Researcher: The target is 4-carboxymuconolactone decarboxylase from Rhodobacterales, and the binder is an antibody Fv.

Target sequence: MSERMKQGMATRRRVLGNAHVDRAEAAKDGFDAPFQEMITEAAWGHVWSRGTITDRERSMLTIALLAGLGNDAELALHVRATANTGASREDVLEALMHVAIYAGVPRANHAIGIAKRTFEEMGAA

Starting Fv: VH: EVQLQQSGPELVKPGASVKMSCKASGYDFSKSYTHWVKQKPGQGLEWIGYIDNMEGEAKYNEKFKGKATLTSDKSSSTAYMELSSLTSEDSAVYYCARLSSESYWGQGTLVTVSA VL: DIVMTQSPATLSVTPGDRVSLSCRASQSVEKYLHWYRQKSHESPRLLIKYVSESMSGIPSRFSGSGSGSDFTLSINSVEPEDVGVYYCQNSKNFLITFGSGTKLEIK

The predicted pose of the binder on its target:
């Protein structure tokens, strides 16, 4: 396993959690293995592993992009990931306020609904 | 009606392990976290950790890492806690709880560690 | 870790008294502060969430106030059924810490 792949896997586990990554790895097969390797190295090894900005800041950027693009499932996943990256509930709201300005109020309102449901599921009031 | 029904009391010997259950009803268990809380007789509440019933990821109070293992089974709407290498310090009531905008608690499982 | 300190440890009162229970956090928990009561041989019950939001069915004599790291639960006219142990609970960053508890008893 390359150094980049090792670093990418470690970062992926730190951000998304071991249980999530274990399920993704167990579901990997000959069809999607090249894609999963590429994403682990590129997204997690090359981008998320950089020290220029913090995991907290990367979470806020990712949440804003996913909300703006309307990717509900990945948005919920990354709202859950804030428990690991250190982005606060207020940080998530600030990111979604930017979505309201640059991607539209209805899109941001929908994403706020997802964030609220996700925080409720996480159970820490 | 939301309910969290916990397994019955356990009398166990030092060094053994015990696994207790928390069966949920009245809400979507798979879209929830189950929290676990310890209370020694006459003492306060101590958070052990949670299990994300959707993703299967557990998070622990550092004090309980290596002592407690949290799992859940979506198909039976049941969360589990296993306590290992039991000592008299582990004798307590253990609660499961859903700690969201509404707070729901199980009735508690009494664990007694006796030589 | 955020340490939650409650005072007093025990409060002995007469029915009708107004009481205040203090909860202090070692660092700001913002609005993520909640109050529970546990009666003898029962599970804890949530009274107040987010500092001041009363749960359904909680008598109006209970109120919460404070901000940041310094919080108060007030009971403006204590009744005999209010006996129990009161805990504050922090949930900032989805981590849970309970305070040491204040036991409320009737003289």
């Amino acid at each position: 396993m390359s150094e980049r792949m090792k670093q990418g896997m470690a970062t992926r586990r730190r951000v998304l959690g071991n249980a999530h990554v274990d399920r993704a790895e167990a579901a990997k097969d000959g069809f999607d293995a090249p894609f999963q390797e590429m994403i682990t190295e590129a997204a997690w090894g090359h981008v998320w592993s950089r020290g220029t900005i913090t995991d907290r800041e990367r979470s806020m950027l990712t949440i804003a992009l996913l909300a703006g693009l309307g990717n509900d499932a990945e948005l919920a996943l990354h709202v859950r990931a804030t428990a690991n990256t250190g982005a606060s509930r207020e940080d998530v709201l600030e990111a979604l306020m930017h979505v309201a300005i640059y991607a539209g109020v209805p899109r941001a309102n929908h994403a706020i609904g997802i964030a609220k449901r996700t925080f409720e599921e996480m159970g820490a009031a | 009606e939301v309910q969290l029904q916990q397994s019955g009391p356990e009398l166990v010997k030092p060094g053994a392990s015990v696994k207790m259950s928390c069966k949920a009803s009245g809400y979507d268990f798979s879209k929830s976290y189950t929290h676990w809380v310890k209370q020694k007789p006459g003492q306060g509440l101590e958070w052990i950790g949670y299990i994300d019933n959707m993703e299967g990821e557990a998070k622990y109070n550092e004090k309980f890492k290596g002592k407690a293992t949290l799992t859940s089974d979506k198909s039976s709407s049941t969360a589990y806690m296993e306590l290992s290498s039991l000592t008299s310090e582990d004798s307590a009531v253990y609660y499961c709880a859903r700690l969201s905008s509404e707070s729901y608690w199980g009735q508690g499982t009494l664990v007694t560690v006796s030589a | 870790d955020i340490v939650m300190t409650q005072s007093p440890a025990t409060l002995s009162v007469t029915p009708g008294d107004r009481v205040s229970l203090s909860c202090r956090a070692s660092q700001s928990v913002e609005k993520y502060l909640h109050w529970y009561r546990q009666k003898s041989h029962e599970s804890p019950r949530l009274l107040i969430k987010y500092v001041s939001e009363s749960m359904s069915g909680i008598p109006s004599r209970f109120s919460g106030s404070g901000s940041g790291s310094d919080f108060t639960l007030s009971i403006n006219s204590v009744e005999p059924e209010d006996v129990g142990v009161y805990y504050c609970q922090n949930s900032k960053n989805f981590l849970i810490t309970f305070g040491s508890g204040t036991k409320l008893e009737i003289k």

Where is the site?

Modeller: It spans the target's Gly17 to Arg23, Arg80 to Asp91, and Phe119 to Ala125, where a helix gives way to the chain's tail. Numbering is sequential along each chain, including VH and VL. All structures and binding effects here are computed, not measured.

Researcher: What does VH Ser100→Gly do in CDR-H3?

Modeller: Predicted binding is unchanged. Serine hydrogen-bonds to the target's Glu120, whereas glycine only grazes it, so that bond seems dispensable. The starting design remains the reference, our best so far.

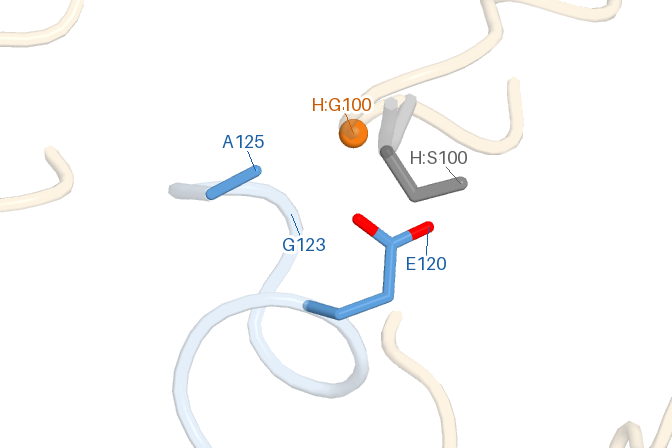
VH Ser100→Gly near target Glu120, Gly123 and Ala125, with the old side chain gray, the new orange and the target blue. In every panel, a dashed line is a polar contact in that particular model; the description keeps to bonds found in a majority of the models.

Researcher: And VH His35→Tyr, in CDR-H1?

Modeller: It is predicted to boost binding and joins the reference. Histidine scarcely reaches the target's Met122. Tyrosine hydrogen-bonds to the backbone of Met122 and Ala124 and packs against Ala124, displacing VL Phe94's contact there. Its longer reach probably lets it secure the tail.

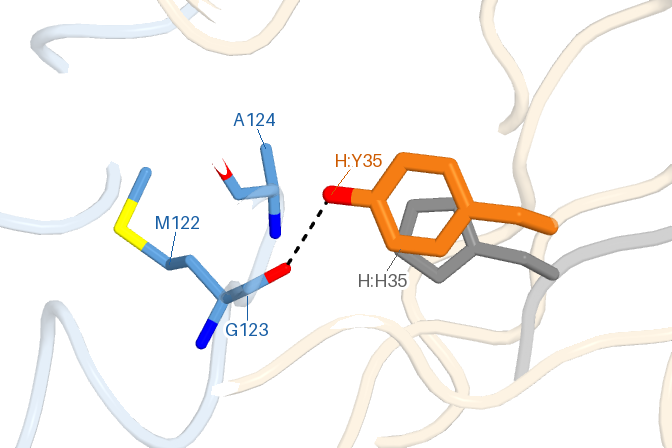
VH His35→Tyr with target Met122, Gly123 and Ala124.

Researcher: What about VL Ser91→Thr, in CDR-L3?

Modeller: Predicted binding holds steady, so serine stays. Either residue packs against the target's Ala124 and hydrogen-bonds to its backbone. VL Tyr50 loses its packing with Ala125, at no evident cost.

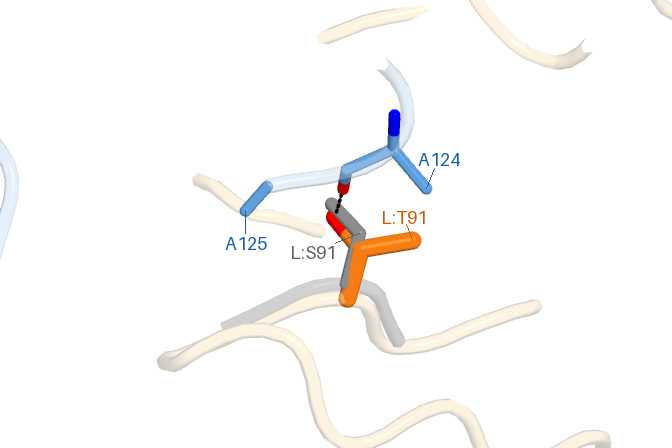
VL Ser91→Thr with target Ala124 and Ala125.

Researcher: How does VH Glu55→Ala fare in CDR-H2?

Modeller: Predicted binding is reduced, and the mutation is dropped. Glutamate forms a salt bridge with the target's Arg23 and a hydrogen bond to His20. Alanine keeps only the backbone bond to Arg23, suggesting the polar side chain matters.

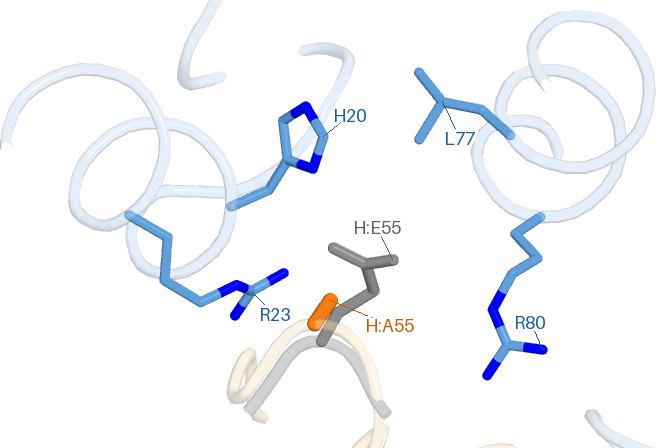
VH Glu55→Ala with target His20, Arg23 and Arg80.

Researcher: And VH Leu99→Phe, in CDR-H3?

Modeller: It is predicted to diminish binding, so leucine stays. Leucine's backbone pairs with the target's Ala124 and Ala125, but phenylalanine holds only Ala124. VH Ser100's bond to Glu120 and VL His34's packing with Ala125 also go. The ring may crowd the tail.

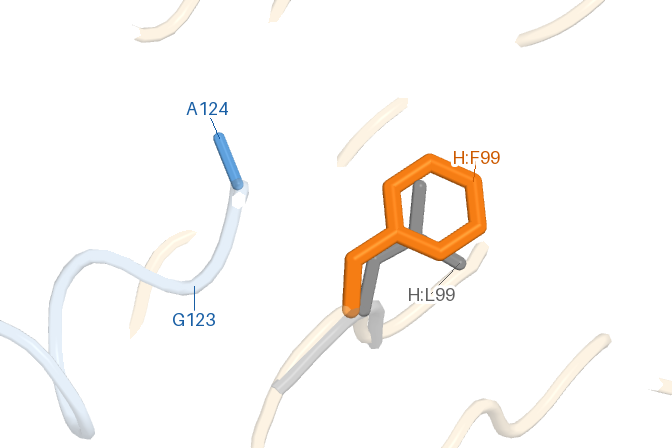
VH Leu99→Phe with target Gly123 and Ala124.

Researcher: What happens with VH Glu55→Asn/Ser100→Gly?

Modeller: Predicted binding is reduced, and neither is kept. Asn55 rests against the target's Ala19, losing His20 and Arg23. Gly100 gives up the Glu120 bond, and VH Tyr35 its bond to Ala124. Glycine alone was neutral on the earlier reference, so the short asparagine is the likelier cause, though this step cannot separate them.

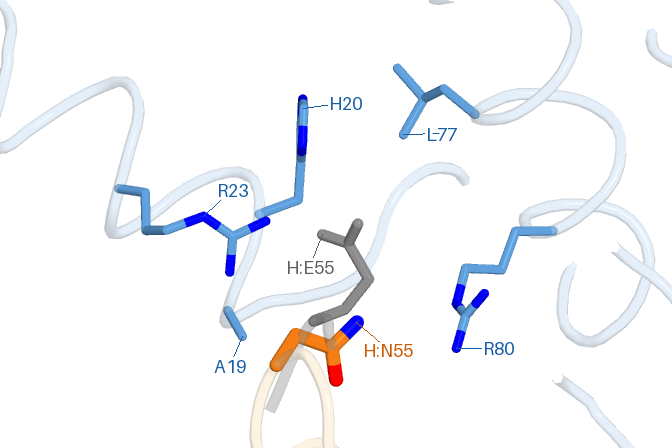
VH Glu55→Asn with target Ala19, His20 and Arg23.

Researcher: And VH Glu55→Gln?

Modeller: Predicted binding is unchanged, and glutamate stays. Glutamine loses the target's His20 but keeps the backbone bond to Arg23 and replaces the salt bridge with a hydrogen bond. Considering alanine and asparagine too, reaching Arg23 with a polar group appears more important than charge.

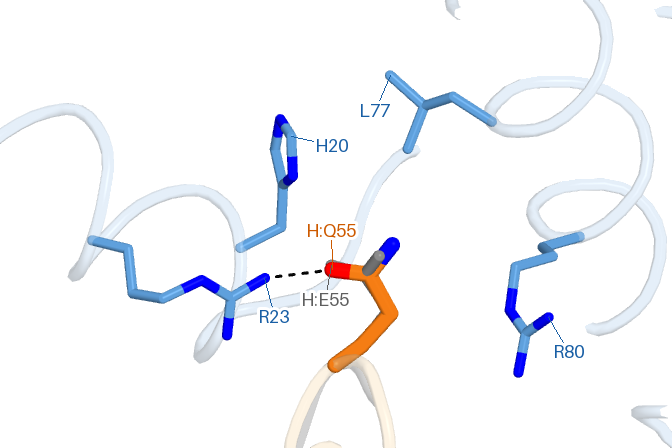
VH Glu55→Gln with target His20 and Arg23.

Researcher: What does VL Tyr32→Glu do in CDR-L1?

Modeller: Predicted binding is improved, making this the reference. Tyrosine lies against the target's Arg89 and Glu90, hydrogen-bonding to the latter. Glutamate keeps the Arg89 packing and adds a salt bridge to it, a plausible source of the gain. VL Glu30 also picks up Ser88 and Glu90, and VH Leu99 packs against Ala124.

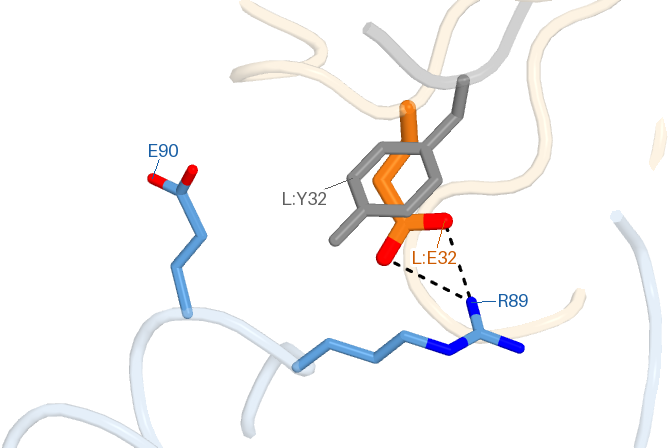
VL Tyr32→Glu with target Arg89 and Glu90.

Researcher: How about VH Lys59→Tyr, in CDR-H2?

Modeller: Predicted binding is sharply reduced, so lysine stays. It hydrogen-bonds to the target's Asn84 and the Ala83 backbone, while tyrosine finds no lasting contact. VH Arg98's salt bridge to Glu120 and VH Tyr35's packing with Gly123 disappear too. A flexible hydrogen-bond donor probably suits this helix end better than a rigid ring.

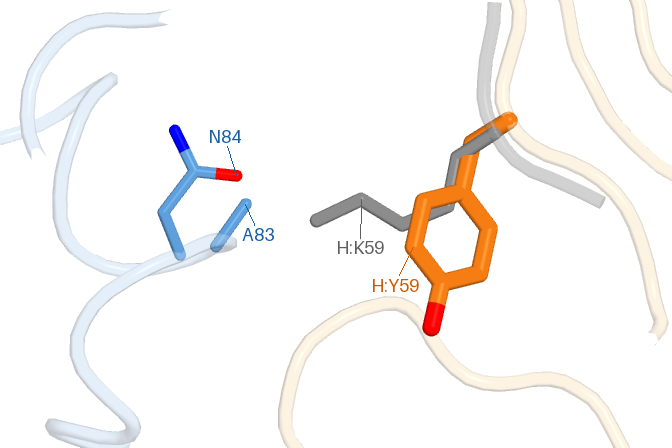
VH Lys59→Tyr with target Ala83 and Asn84.

Researcher: And VH Ser101→Lys, in CDR-H3?

Modeller: It leaves predicted binding about level and is not adopted. The backbone bond to the target's Glu120 persists while serine's side-chain bond goes. Despite its opposite charge, lysine forms no salt bridge there.

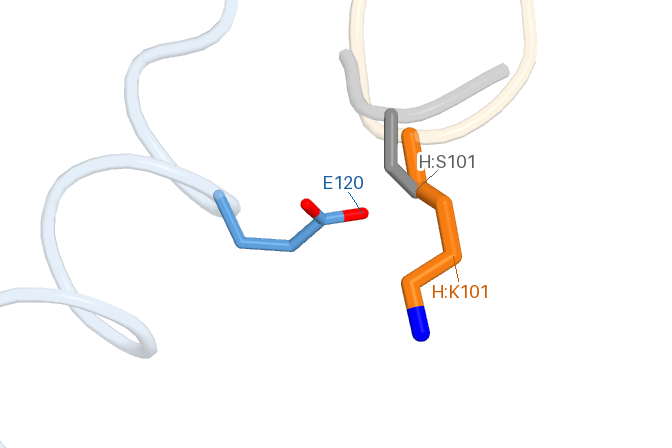
VH Ser101→Lys with target Glu120.

Researcher: What about VH Lys31→Tyr/VL Phe94→Lys?

Modeller: The pair is predicted to diminish binding greatly and is discarded. In the reference, Lys31 in CDR-H1 contacts the target's Arg80 and Glu121, and Phe94 in CDR-L3 nestles among Ala83, Arg89, Phe119 and Met122 to Ala124. The variant has no reliable modelled placement, so its contacts are unknown. A charge in that largely nonpolar patch could be costly, but either mutation may be responsible.

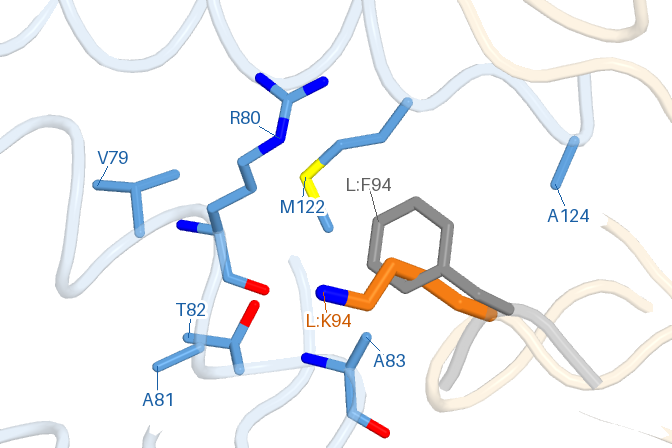
VL Phe94→Lys, laid onto the earlier design's pose, with target Ala83, Met122 and Ala124.

Researcher: And VH Tyr33→Trp/VL Glu32→Tyr?

Modeller: Predicted binding falls steeply, and the reference stands. Trp33 in CDR-H1 preserves tyrosine's backbone pairing with the target's Glu121 and packing with Met122. Tyr32 trades the Arg89 salt bridge for a hydrogen bond to Glu90. VL Lys31 gains a bridge to Glu90, but contacts elsewhere with Ala83, Ser88 and Gly123 are lost. Undoing a favorable mutation probably contributes, though tryptophan's share is unresolved.

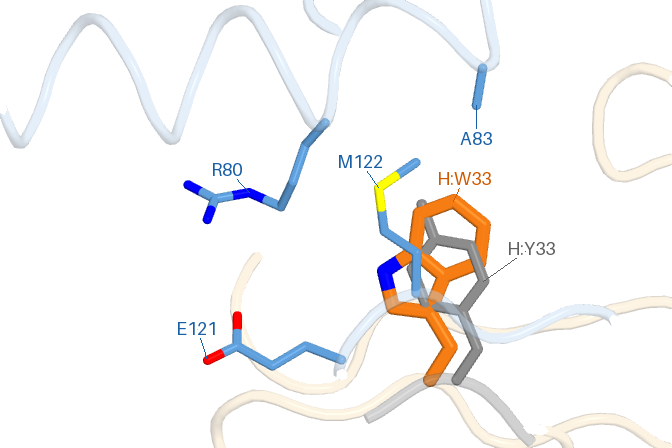
VH Tyr33→Trp with target Ala83, Glu121 and Met122.

Researcher: What does VL Glu30→Gln do in CDR-L1?

Modeller: Predicted binding is unchanged, so glutamate remains. It hydrogen-bonds to the target's Ser88 but sits near the like charges of Glu90 and Asp91. Glutamine removes that repulsion and bonds to Glu90 instead, while VH Tyr35 loses its packing with Gly123. These effects may cancel.

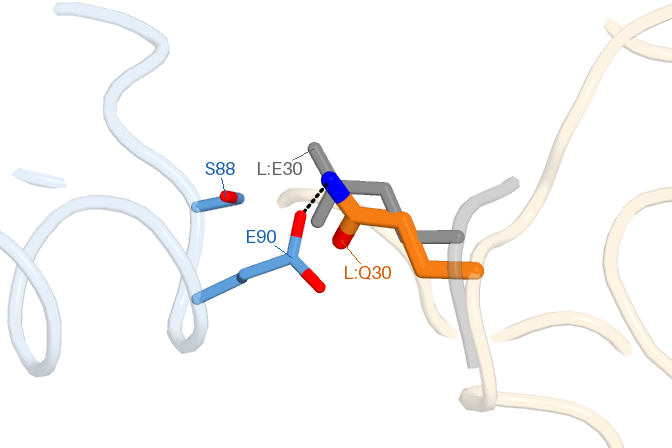
VL Glu30→Gln with target Ser88 and Glu90.

Researcher: And VH Leu99→Tyr?

Modeller: Predicted binding is greatly reduced, and leucine is retained. Tyrosine lies along the target's Gly123 to Ala125 but forfeits the backbone pairing with Ala124. VH Arg98's bridge to Glu120 and VL Tyr50's packing with Ala125 also vanish. As with phenylalanine, an aromatic ring seems to disturb the tail's fit.

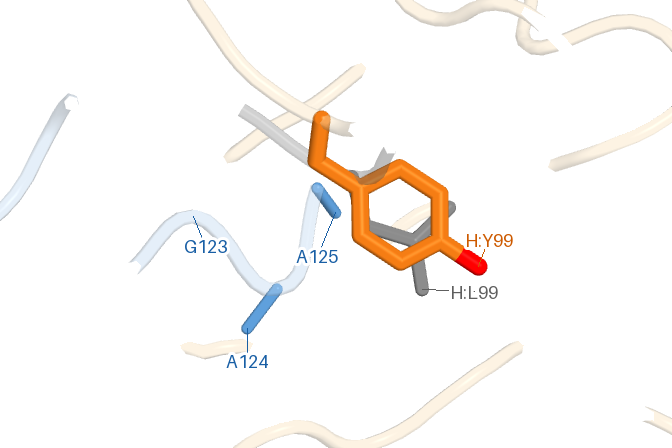
VH Leu99→Tyr with target Gly123, Ala124 and Ala125.

Researcher: How does VH Ser32→Phe/Tyr33→Trp fare in CDR-H1?

Modeller: The pair is predicted to boost binding and becomes the reference. Serine only brushes the target's Glu121, whereas Phe32 packs against Glu120 and Glu121. Trp33 keeps tyrosine's contacts and adds Ala83. VH Ser100 and VL Asn93 gain bonds to the Glu120 and Gly86 backbones, while VH Lys31 and Met54 lose their contacts. Broader packing may explain the gain, but neither mutation appears alone, and Trp33 also featured in a much poorer pair.

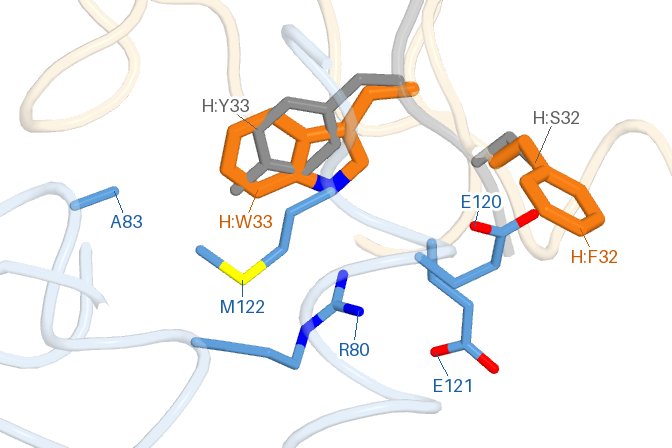
VH Ser32→Phe/Tyr33→Trp with target Ala83, Glu120, Glu121 and Met122.

Researcher: And VH Asp52→Gln/VL Phe94→Val?

Modeller: Predicted binding is reduced, so neither is kept. Asp52 in CDR-H2 forms a salt bridge with the target's Arg80, which glutamine hardly reaches. Valine retains only Ala83 from phenylalanine's broad patch. VL Tyr36 gains a bond to Ala125, but VL Tyr50 lets go of it, and VH Tyr35 loses Gly123. Lost charge pairing, lost packing or both could be responsible.

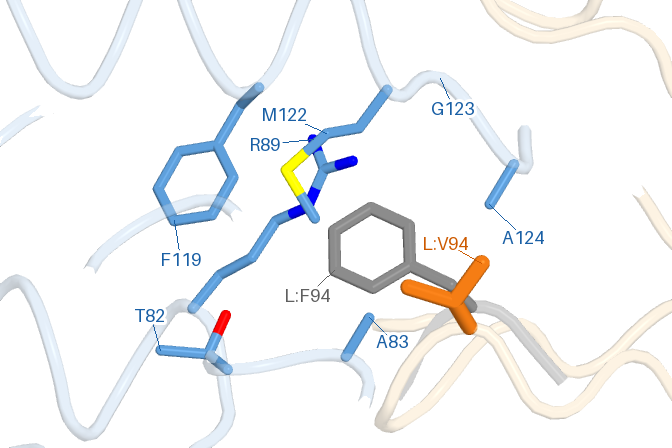
VL Phe94→Val with target Ala83, Arg89, Phe119 and Met122.

Researcher: Which design is best overall?

Modeller: The one carrying VH Ser32→Phe/Tyr33→Trp/His35→Tyr and VL Tyr32→Glu. Its predicted binding is far better than the start's, and its interface is modelled with confidence.

Final Fv: VH: EVQLQQSGPELVKPGASVKMSCKASGYDFSKFWTYWVKQKPGQGLEWIGYIDNMEGEAKYNEKFKGKATLTSDKSSSTAYMELSSLTSEDSAVYYCARLSSESYWGQGTLVTVSA VL: DIVMTQSPATLSVTPGDRVSLSCRASQSVEKELHWYRQKSHESPRLLIKYVSESMSGIPSRFSGSGSGSDFTLSINSVEPEDVGVYYCQNSKNFLITFGSGTKLEIK

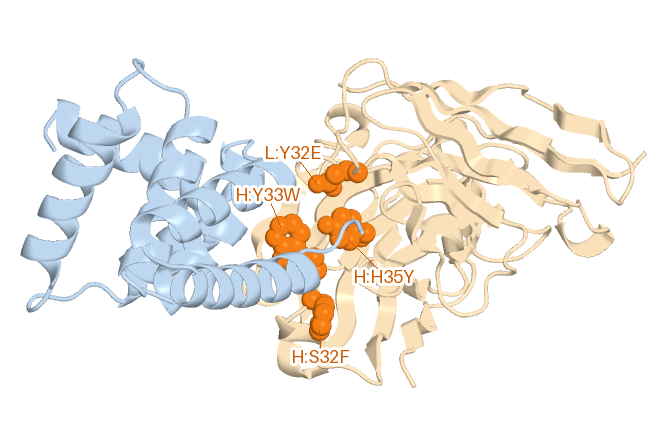
The whole final complex, with the target pale blue, the binder pale orange and side chains that differ from the start as orange spheres.

Researcher: So what does this target want from a binder?

Modeller: The predictions favor holding its tail by the backbone, using tyrosine's reach at VH 35 and a nonaromatic leucine at VH 99. They favor VH Phe32 and Trp33 together against the adjoining helix, glutamate at VL 32 facing the target's Arg89, a long polar side chain at VH 55 for Arg23, and lysine at VH 59 beside Ala83. VH Arg98 pairs with Glu120, a contact missing from some of the poorest variants. VH Asp52 facing Arg80 and VL Phe94 in the nonpolar patch look worth keeping, though that evidence comes only from paired mutations.

VH 100 and 101 and VL 30 and 91 tolerate the substitutions tried, with no predicted gain. The predictions argue against aromatic rings at VH 99, tyrosine at VH 59 and short side chains at VH 55.